Interviewer: The target is an LptE-family outer membrane component of the lipooligosaccharide transport system from Campylobacterales: MRFWILVFIAMLVTGCGYKPSSKIAESVLGNLIYVEVTINVEDPKNSVLIKDALKEVFISRLGRNIVPIEDAETKVYASLGSVSFPAIMHKDGFSVAYRANVTLNIKTVYSSGKQEHISTTGSYDFFVKTNNVITDTERFDAIKSASFDALDEYVATLSMRGLQ

The starting design is an 81-residue minibinder: EIFKFRYNFDDREEADKKLYLLLDMYDAYNEFIEIVGSVSEDLAEKYQKILKDLSNGIELEEFKKLVEEFIKELKEELKKQ

Co-folded model of the target and the binder:
């Protein structure tokens, strides 16, 4: 019985090792990355809020490796596919919880000329503090969290394809 | 009709400047396009092309030149009236 407990604990400890997302991104995208993100500018107030959220996300995951296009080994062309906030919970006819969904469409061009096209959707569920109203701060935080999820899925997808 | 902006992360300060310039010109376009078009349809099309070039990440120095040329041409067309 003690031996089984120790084996079980050892397996849990080895499973708790988590690589930071920036190191995983570097292993699949290389050290010299050009990043370009295309956003929709039809709604100026929304466009700035979304740009600020995506800026934090891409800098957090890739910022150490970003170089001008002429120096890049790998070129990442992302476009924002969609941002939505469907209500997911109602109480007494009022919406009390929402799911932020962010879709990224990403073209990756390697120095070999190989291209990959990946579409990912990240999500983030949240409760509203104000009756039936999503504040700008809540929208920003939700878009940022969903965008982290989407970008992390992109990196994970590339990692799986690279092992093949 | 879709307006898209390409944000280049290698020079974020310049990318931010270009975005705010594009938004300012887009607002001005919505207010002034009929007036510019009444002076010259070619000038209205040129203004739209400048907006598209800025959204595609034209260098700020080249953008300045295009705006200066546009203003000169607009002044010349106004003198004909």
């Amino acid at each position: 019985m003690r031996f089984w407990i120790l084996v079980f604990i050892a397996m849990l400890v080895t499973g708790c090792g988590y690589k930071p997302s920036s190191k995983i991104a570097e292993s699949v995208l290389g050290n010299l990355i050009y990043v370009e993100v295309t956003i929709n500018v039809e709604d100026p107030k929304n466009s700035v809020l979304i740009k600020d959220a995506l800026k934090e996300v891409f800098i957090s995951r890739l910022g150490r490796n970003i170089v001008p296009i002429e120096d890049a080994e790998t070129k990442v062309y992302a476009s924002l596919g969609s941002v939505s906030f469907p209500a997911i919970m109602h109480k007494d006819g009022f919406s009390v919880a929402y799911r932020a969904n962010v879709t990224l469409n990403i073209k990756t061009v390697y120095s070999s000329g190989k291209q990959e096209h990946i579409s990912t959707t990240g999500s983030y569920d949240f409760f509203v503090k104000t009756n039936n109203v999503i504040t700008d701060t809540e929208r920003f935080d939700a878009i940022k969290s969903a965008s982290f999820d989407a970008l992390d899925e992109y990196v994970a997808t590339l990692s799986m394809r690279g092992l093949q | 009709e879709i307006f898209k902006f390409r944000y280049n992360f290698d020079d974020r300060e310049e990318a931010d400047k270009k975005l705010y310039l594009l938004l300012d010109m887009y607002d001005a376009y919505n207010e002034f396009i009929e007036i510019v078009g009444s002076v010259s349809e070619d000038l209205a099309e040129k203004y739209q092309k400048i907006l598209k070039d800025l959204s595609n990440g034209i260098e700020l120095e080249e953008f300045k030149k295009l705006v200066e040329e546009f203003i000169k041409e607009l002044k010349e067309e106004l003198k004909k009236q």

Where do they meet?

Designer: The binder's first strand and flanking loops pair, backbone to backbone, with the target's Val35 to Val41. Its first helix lies against the target's helical residues from Pro44 to Ile59. All structures and binding outcomes here are computed predictions, with no experimental measurement behind them.

Interviewer: The first step is p.Phe3Ile/p.Phe9Tyr. Binder Phe3 makes a backbone hydrogen bond with target Val41. Phe9 makes one with Val35 and nestles among Val35, Val37, Lys55, Phe58, Ile59 and Ile66. Is predicted binding preserved?

Designer: No, it's greatly reduced, and the binder cannot be placed reliably. Tyrosine's hydroxyl may suit that mostly greasy patch poorly, though Ile3 could also be responsible.

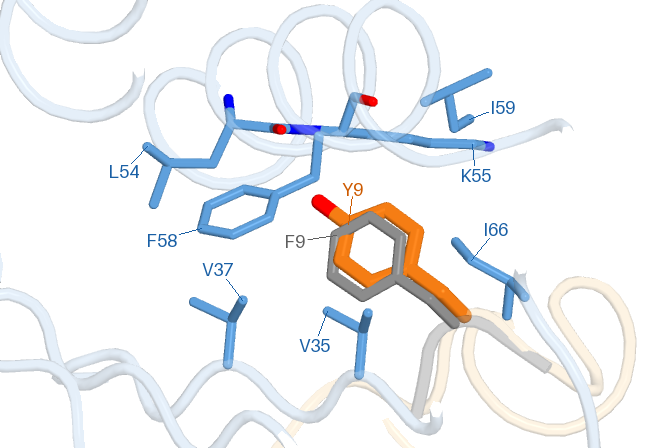
The p.Phe9Tyr mutation on the earlier pose near target Val35, Phe58 and Ile66, with the old side chain gray, the new one orange and target residues blue. In every panel, a dashed line is a polar contact in that particular model; only those that persist from model to model count as bonds in the text.

Interviewer: In p.Arg6Met/p.Asp10Ser, Arg6 starts with a salt bridge to target Glu36, and Asp10 rests on Tyr34 and Pro68. Weaker or stronger, by prediction?

Designer: Far weaker, with no dependable pose. Methionine has no charge to pair with Glu36, which may matter, but serine's share is unknown.

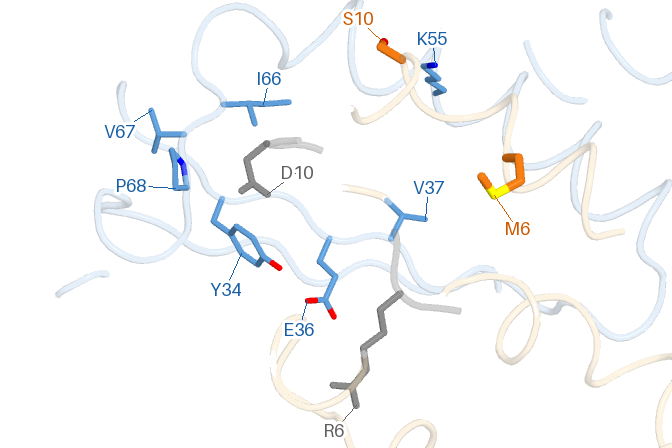
The p.Arg6Met/p.Asp10Ser variant over the earlier pose, with target Tyr34, Glu36 and Pro68.

Interviewer: Binder Ile2 only grazes target Asn40 and Glu42, while Phe5 bonds to Ile39 through the backbone. What happens to computed affinity with p.Ile2Pro/p.Phe5Leu?

Designer: It falls steeply, and the arrangement becomes uncertain. Leucine can make the same backbone bond, so I suspect either the lost ring or proline's constraint on the chain leading into the strand.

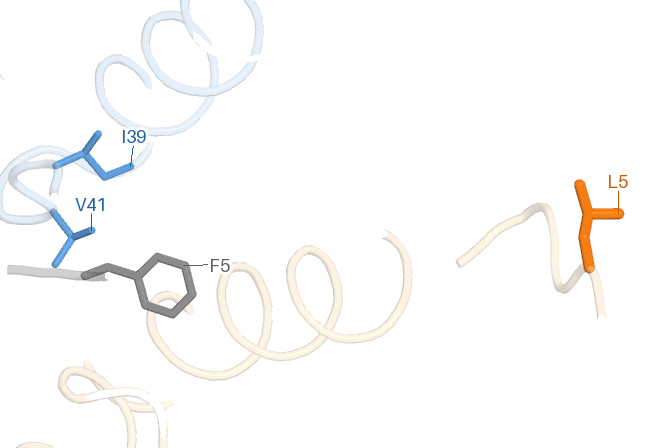
The p.Phe5Leu mutation on the earlier pose, beside target Ile39 and Val41.

Interviewer: Next, p.Arg6His/p.Asp10Val replaces the residues touching target Glu36, Tyr34 and Pro68. Does it gain or lose predicted affinity?

Designer: It loses affinity, though less drastically, and again no pose is trustworthy. Histidine is shorter than arginine and mostly neutral, so it may serve Glu36 poorly. Valine's branching could also strain the loop.

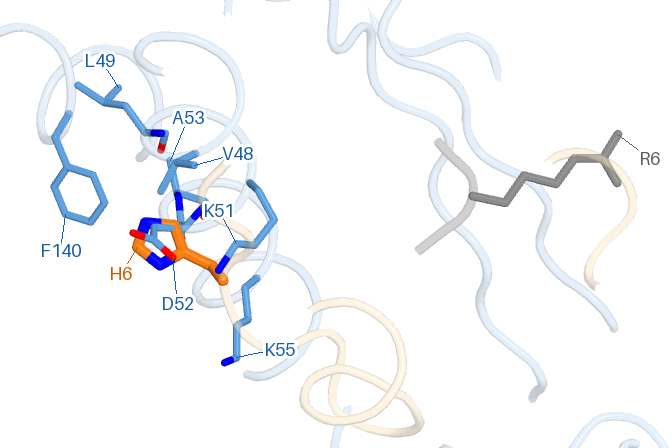
The p.Arg6His mutation over the earlier pose, with target Lys51, Asp52 and Lys55.

Interviewer: Binder Tyr7 bonds to the backbone of target Val37 and leans on Lys51, and Phe9 occupies the patch by Val35. Would p.Tyr7Met/p.Phe9Leu be a step backward?

Designer: Yes, modelled binding worsens sharply, with no convincing placement. Two rings go at once, perhaps leaving too little packing beside the paired strands. I can't say which matters more.

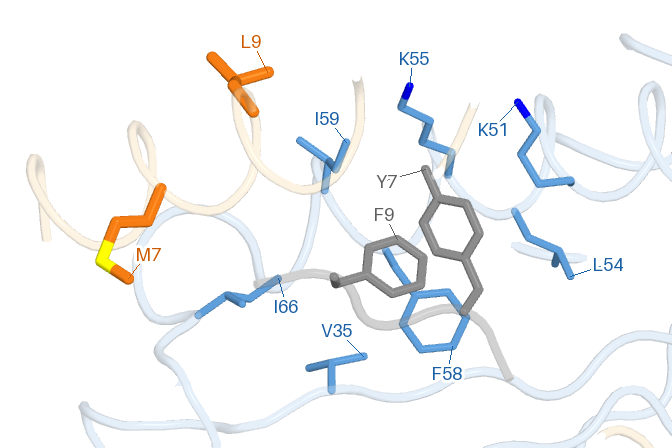
The p.Tyr7Met/p.Phe9Leu variant on the earlier pose, near target Val35, Lys51 and Phe58.

Interviewer: With p.Asp10Ile/p.Tyr20Met, the old residues touch target Tyr34 and Pro68, and Val48, respectively. Does predicted binding get worse or better?

Designer: Much worse, most likely, and the docking is unresolved. Isoleucine branches near the backbone like valine and may crowd the loop, or methionine may cover Val48 less well than a ring.

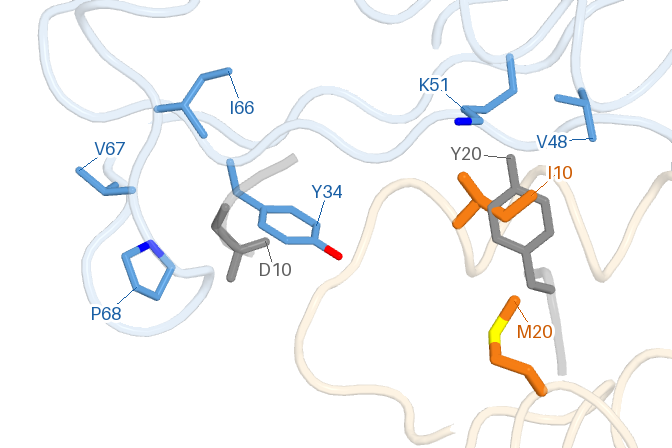
The p.Asp10Ile/p.Tyr20Met variant over the earlier pose, with target Tyr34, Val48 and Pro68.

Interviewer: Now p.Arg6Lys/p.Asp10Ala, at the salt bridge to target Glu36 and the contact with Tyr34 and Pro68. Is binding preserved in the prediction?

Designer: Preserved and improved, so this becomes the best design so far. Lys6 lies against Glu36 without a salt bridge, and Ala10 keeps only Pro68. Binder Phe3 gains packing on Val41, and Tyr7 on Val37 and Ile39, while Phe9 loses Ile59 and Ile66. A small, nonpolar residue at 10 may let the strand settle closer, but neither mutation can be credited alone.

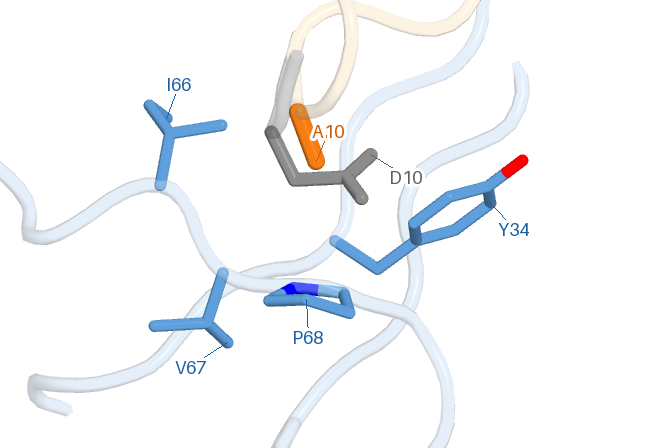
The p.Asp10Ala mutation beside target Tyr34, Val67 and Pro68.

Interviewer: In that design, Phe9 touches target Val35, Val37, Leu54 and Lys55, and Ala10 touches Pro68. Is p.Phe9Val/p.Ala10Glu predicted to be weaker or stronger?

Designer: Much weaker, without a credible pose. Valine may be too short to fill the patch, and glutamate brings bulk and charge next to Pro68.

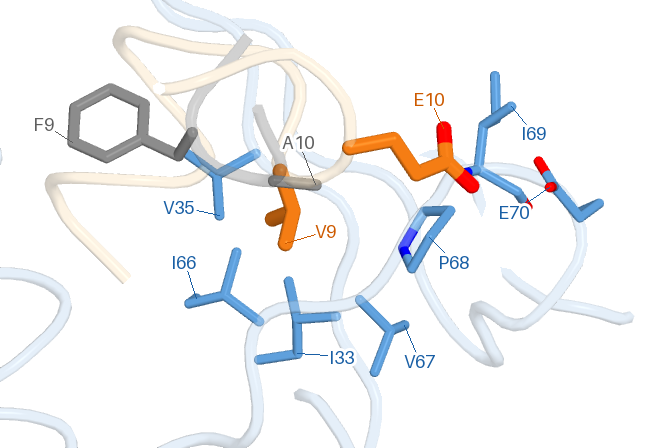
The p.Phe9Val/p.Ala10Glu variant on the earlier pose, near target Val35, Ile66 and Pro68.

Interviewer: On the binder's first helix, Asp16 forms a salt bridge with target Lys51, and Leu23 contacts Pro44, Lys45 and Val48. What does p.Asp16Asn/p.Leu23Lys do to expected affinity?

Designer: It drops a long way, and the binder's position is unclear. Removing a negative charge and adding a positive one probably both clash with this lysine-rich face, and Leu23's nonpolar packing may be missed too.

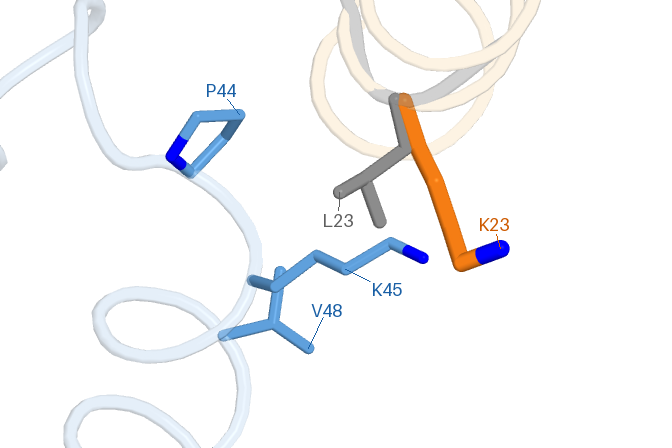
The p.Leu23Lys mutation over the earlier pose, with target Pro44, Lys45 and Val48.

Interviewer: Binder Ile2 brushes target Asn40 and Glu42, and Lys6 rests on Glu36. Does p.Ile2Thr/p.Lys6Tyr gain or lose affinity against the best design so far?

Designer: Neither; predicted affinity is about the same, and the mutations are not kept. Thr2 stays peripheral, while Tyr6 covers Glu36 and Thr38. Position 6 evidently can do without a positive charge, perhaps because a broad ring supplies enough packing.

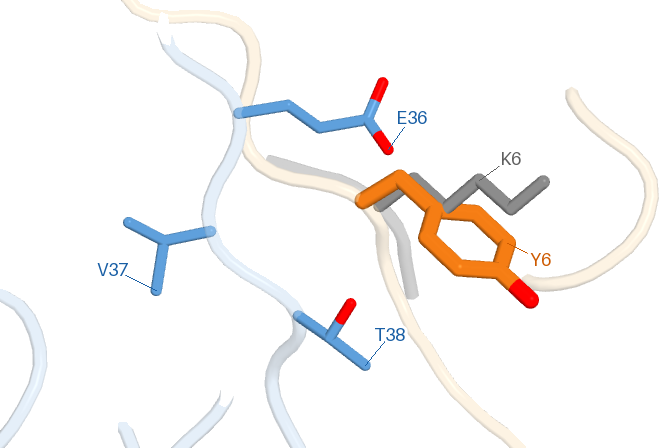
The p.Lys6Tyr mutation beside target Glu36, Val37 and Thr38.

Interviewer: Binder Phe5 both bonds to and packs against target Ile39, and Leu51, in the binder's second helix, touches Val41. Would p.Phe5Tyr/p.Leu51Ala be a setback?

Designer: Yes, computed binding is far worse, with no reliable complex. An added hydroxyl and a shortened leucine could each spoil the nonpolar packing around Ile39 and Val41.

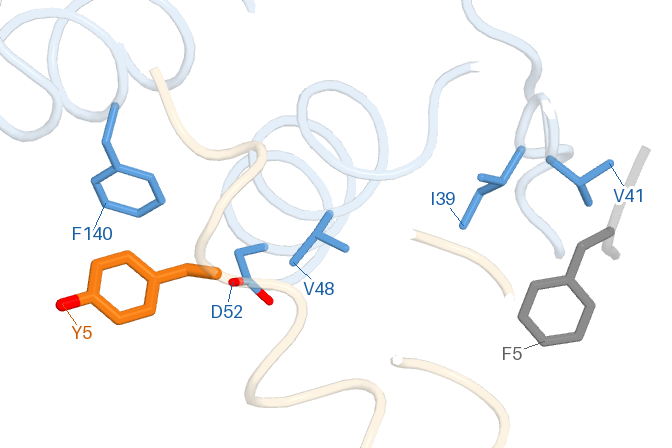
The p.Phe5Tyr mutation on the earlier pose, near target Ile39, Val41 and Val48.

Interviewer: Then p.Ile2Val/p.Lys6Ala trims the residue skimming target Asn40 and Glu42 and the one on Glu36. Is predicted binding worse or better?

Designer: Far worse, most likely, and no pose stands out. Since threonine is tolerated at 2 in the Tyr6 variant, I suspect alanine, which offers Glu36 neither charge nor much surface. That remains an inference.

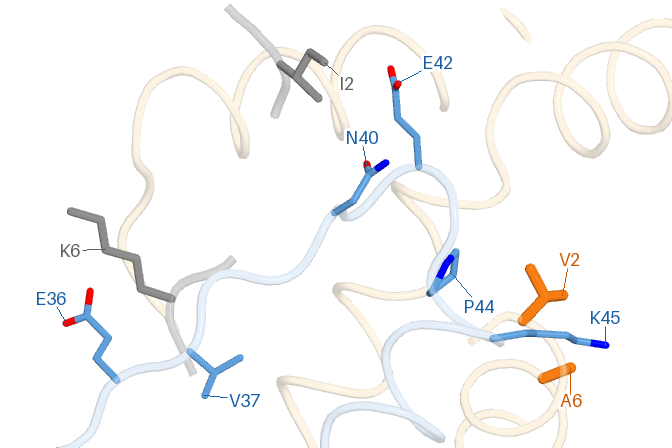
The p.Ile2Val/p.Lys6Ala variant over the earlier pose, with target Glu36, Asn40 and Glu42.

Interviewer: In p.Phe9Met/p.Leu43Phe, Phe9 starts against target Val35, Val37, Leu54 and Lys55. Leu43, in the binder's second helix, has no steady target contact. Is modelled binding preserved?

Designer: Yes, and improved, making this the best design so far. Met9 keeps the backbone bond and packing at Val35, still touches Lys55, and trades Val37 and Leu54 for Ile59 and Ile66. Binder Tyr7 gains Lys55, while packing is lost between Phe3 and Val41, Phe5 and Ile39, and Leu23 and Val48. Flexible, unbranched methionine may fit where tyrosine, leucine and valine struggle. Phe43 makes no steady contact either, but could help through the binder's fold.

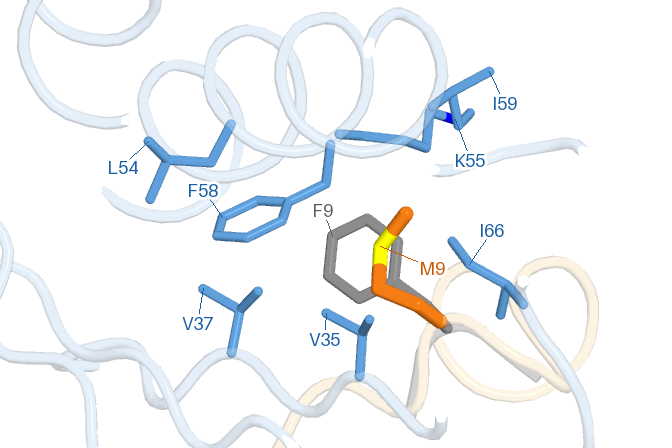
The p.Phe9Met mutation among target Val35, Lys55, Ile59 and Ile66.

Interviewer: From there, take p.Phe3Tyr/p.Ser55Asn. Phe3 has its backbone bond to target Val41, and binder Ser55 has no lasting contact with the target. Weaker or stronger in the prediction?

Designer: Weaker. Tyr3 loses the bond and hardly reaches Val41, while Asn55 also lacks steady contact. Binder Phe5 packs on Ile39 and Leu51 on Val41, but that apparently cannot offset the loosened end of the pairing.

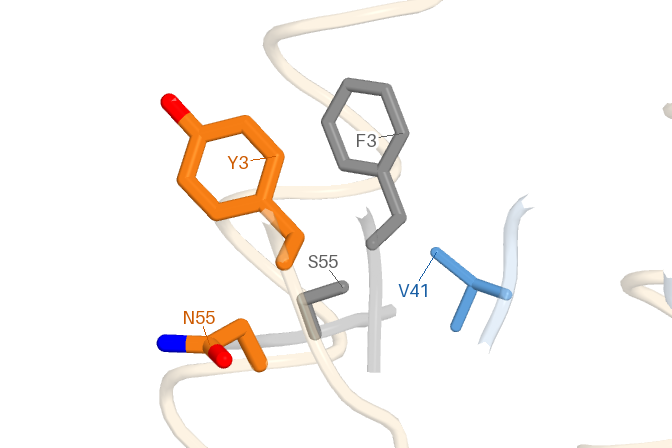
The p.Phe3Tyr/p.Ser55Asn mutations, shown with target Val41.

Interviewer: Binder Arg12 lies along target Lys55 and Ile59, and Leu23 touches Pro44 and Lys45. What happens to predicted affinity with p.Arg12Leu/p.Leu23Met?

Designer: It falls. Leu12 keeps only Lys55, and Met23 only Pro44. Target Lys55 also loses its packing with Tyr7 and its salt bridge with Asp16. Binder Phe5 gains Ile39 and Val41, and Met9 gains Val37, but the looser hold of the helix seems to outweigh that.

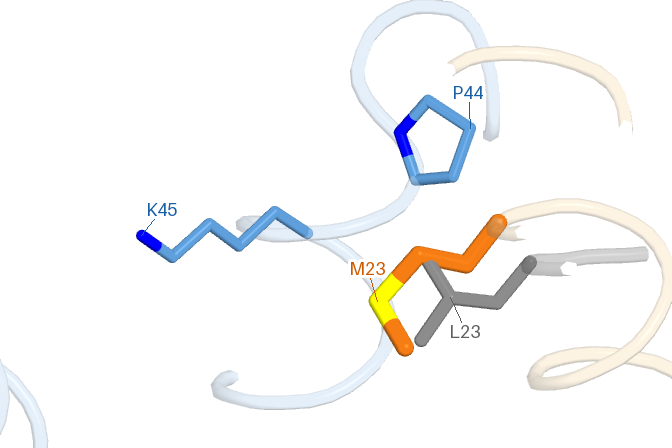
The p.Leu23Met mutation beside target Pro44 and Lys45.

Interviewer: Which design is best overall?

Designer: The one carrying p.Arg6Lys/p.Phe9Met/p.Asp10Ala/p.Leu43Phe, with a confidently modelled interface and far better predicted binding than the start: EIFKFKYNMADREEADKKLYLLLDMYDAYNEFIEIVGSVSEDFAEKYQKILKDLSNGIELEEFKKLVEEFIKELKEELKKQ

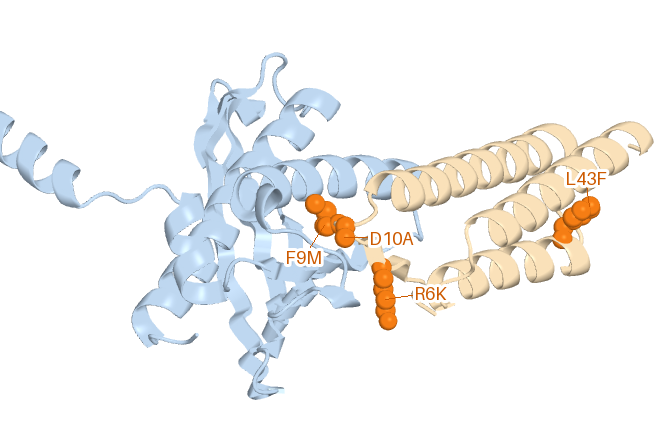
The final complex, with the target pale blue, the binder pale orange and side chains that differ from the start as orange spheres.

Interviewer: What does this target want from a binder?

Designer: The predictions favor backbone pairing from binder positions 3, 5, 7 and 9 to target Val41, Ile39, Val37 and Val35. They favor phenylalanine at 3 and 5, tyrosine at 7, and methionine at 9 in the nonpolar patch. Position 6 suits lysine or tyrosine over Glu36, and position 10 suits a small alanine against Val67 and Pro68.

Along the helix, they favor long Arg12 reaching Ile59, with Asp16 pairing with target Lys51 and Lys55, and Asp27 with Lys45. Binder Leu19, Tyr20, Leu22, Leu23 and Tyr26 supply packing from Val41 to Lys51.

Because the mutations come in pairs, the warnings are tentative. The predictions argue against hydroxyls on the rings at 3, 5 and 9, alanine at 6, branched or acidic residues at 10, and a shift toward positive charge at 16 and 23, opposite the target's lysines.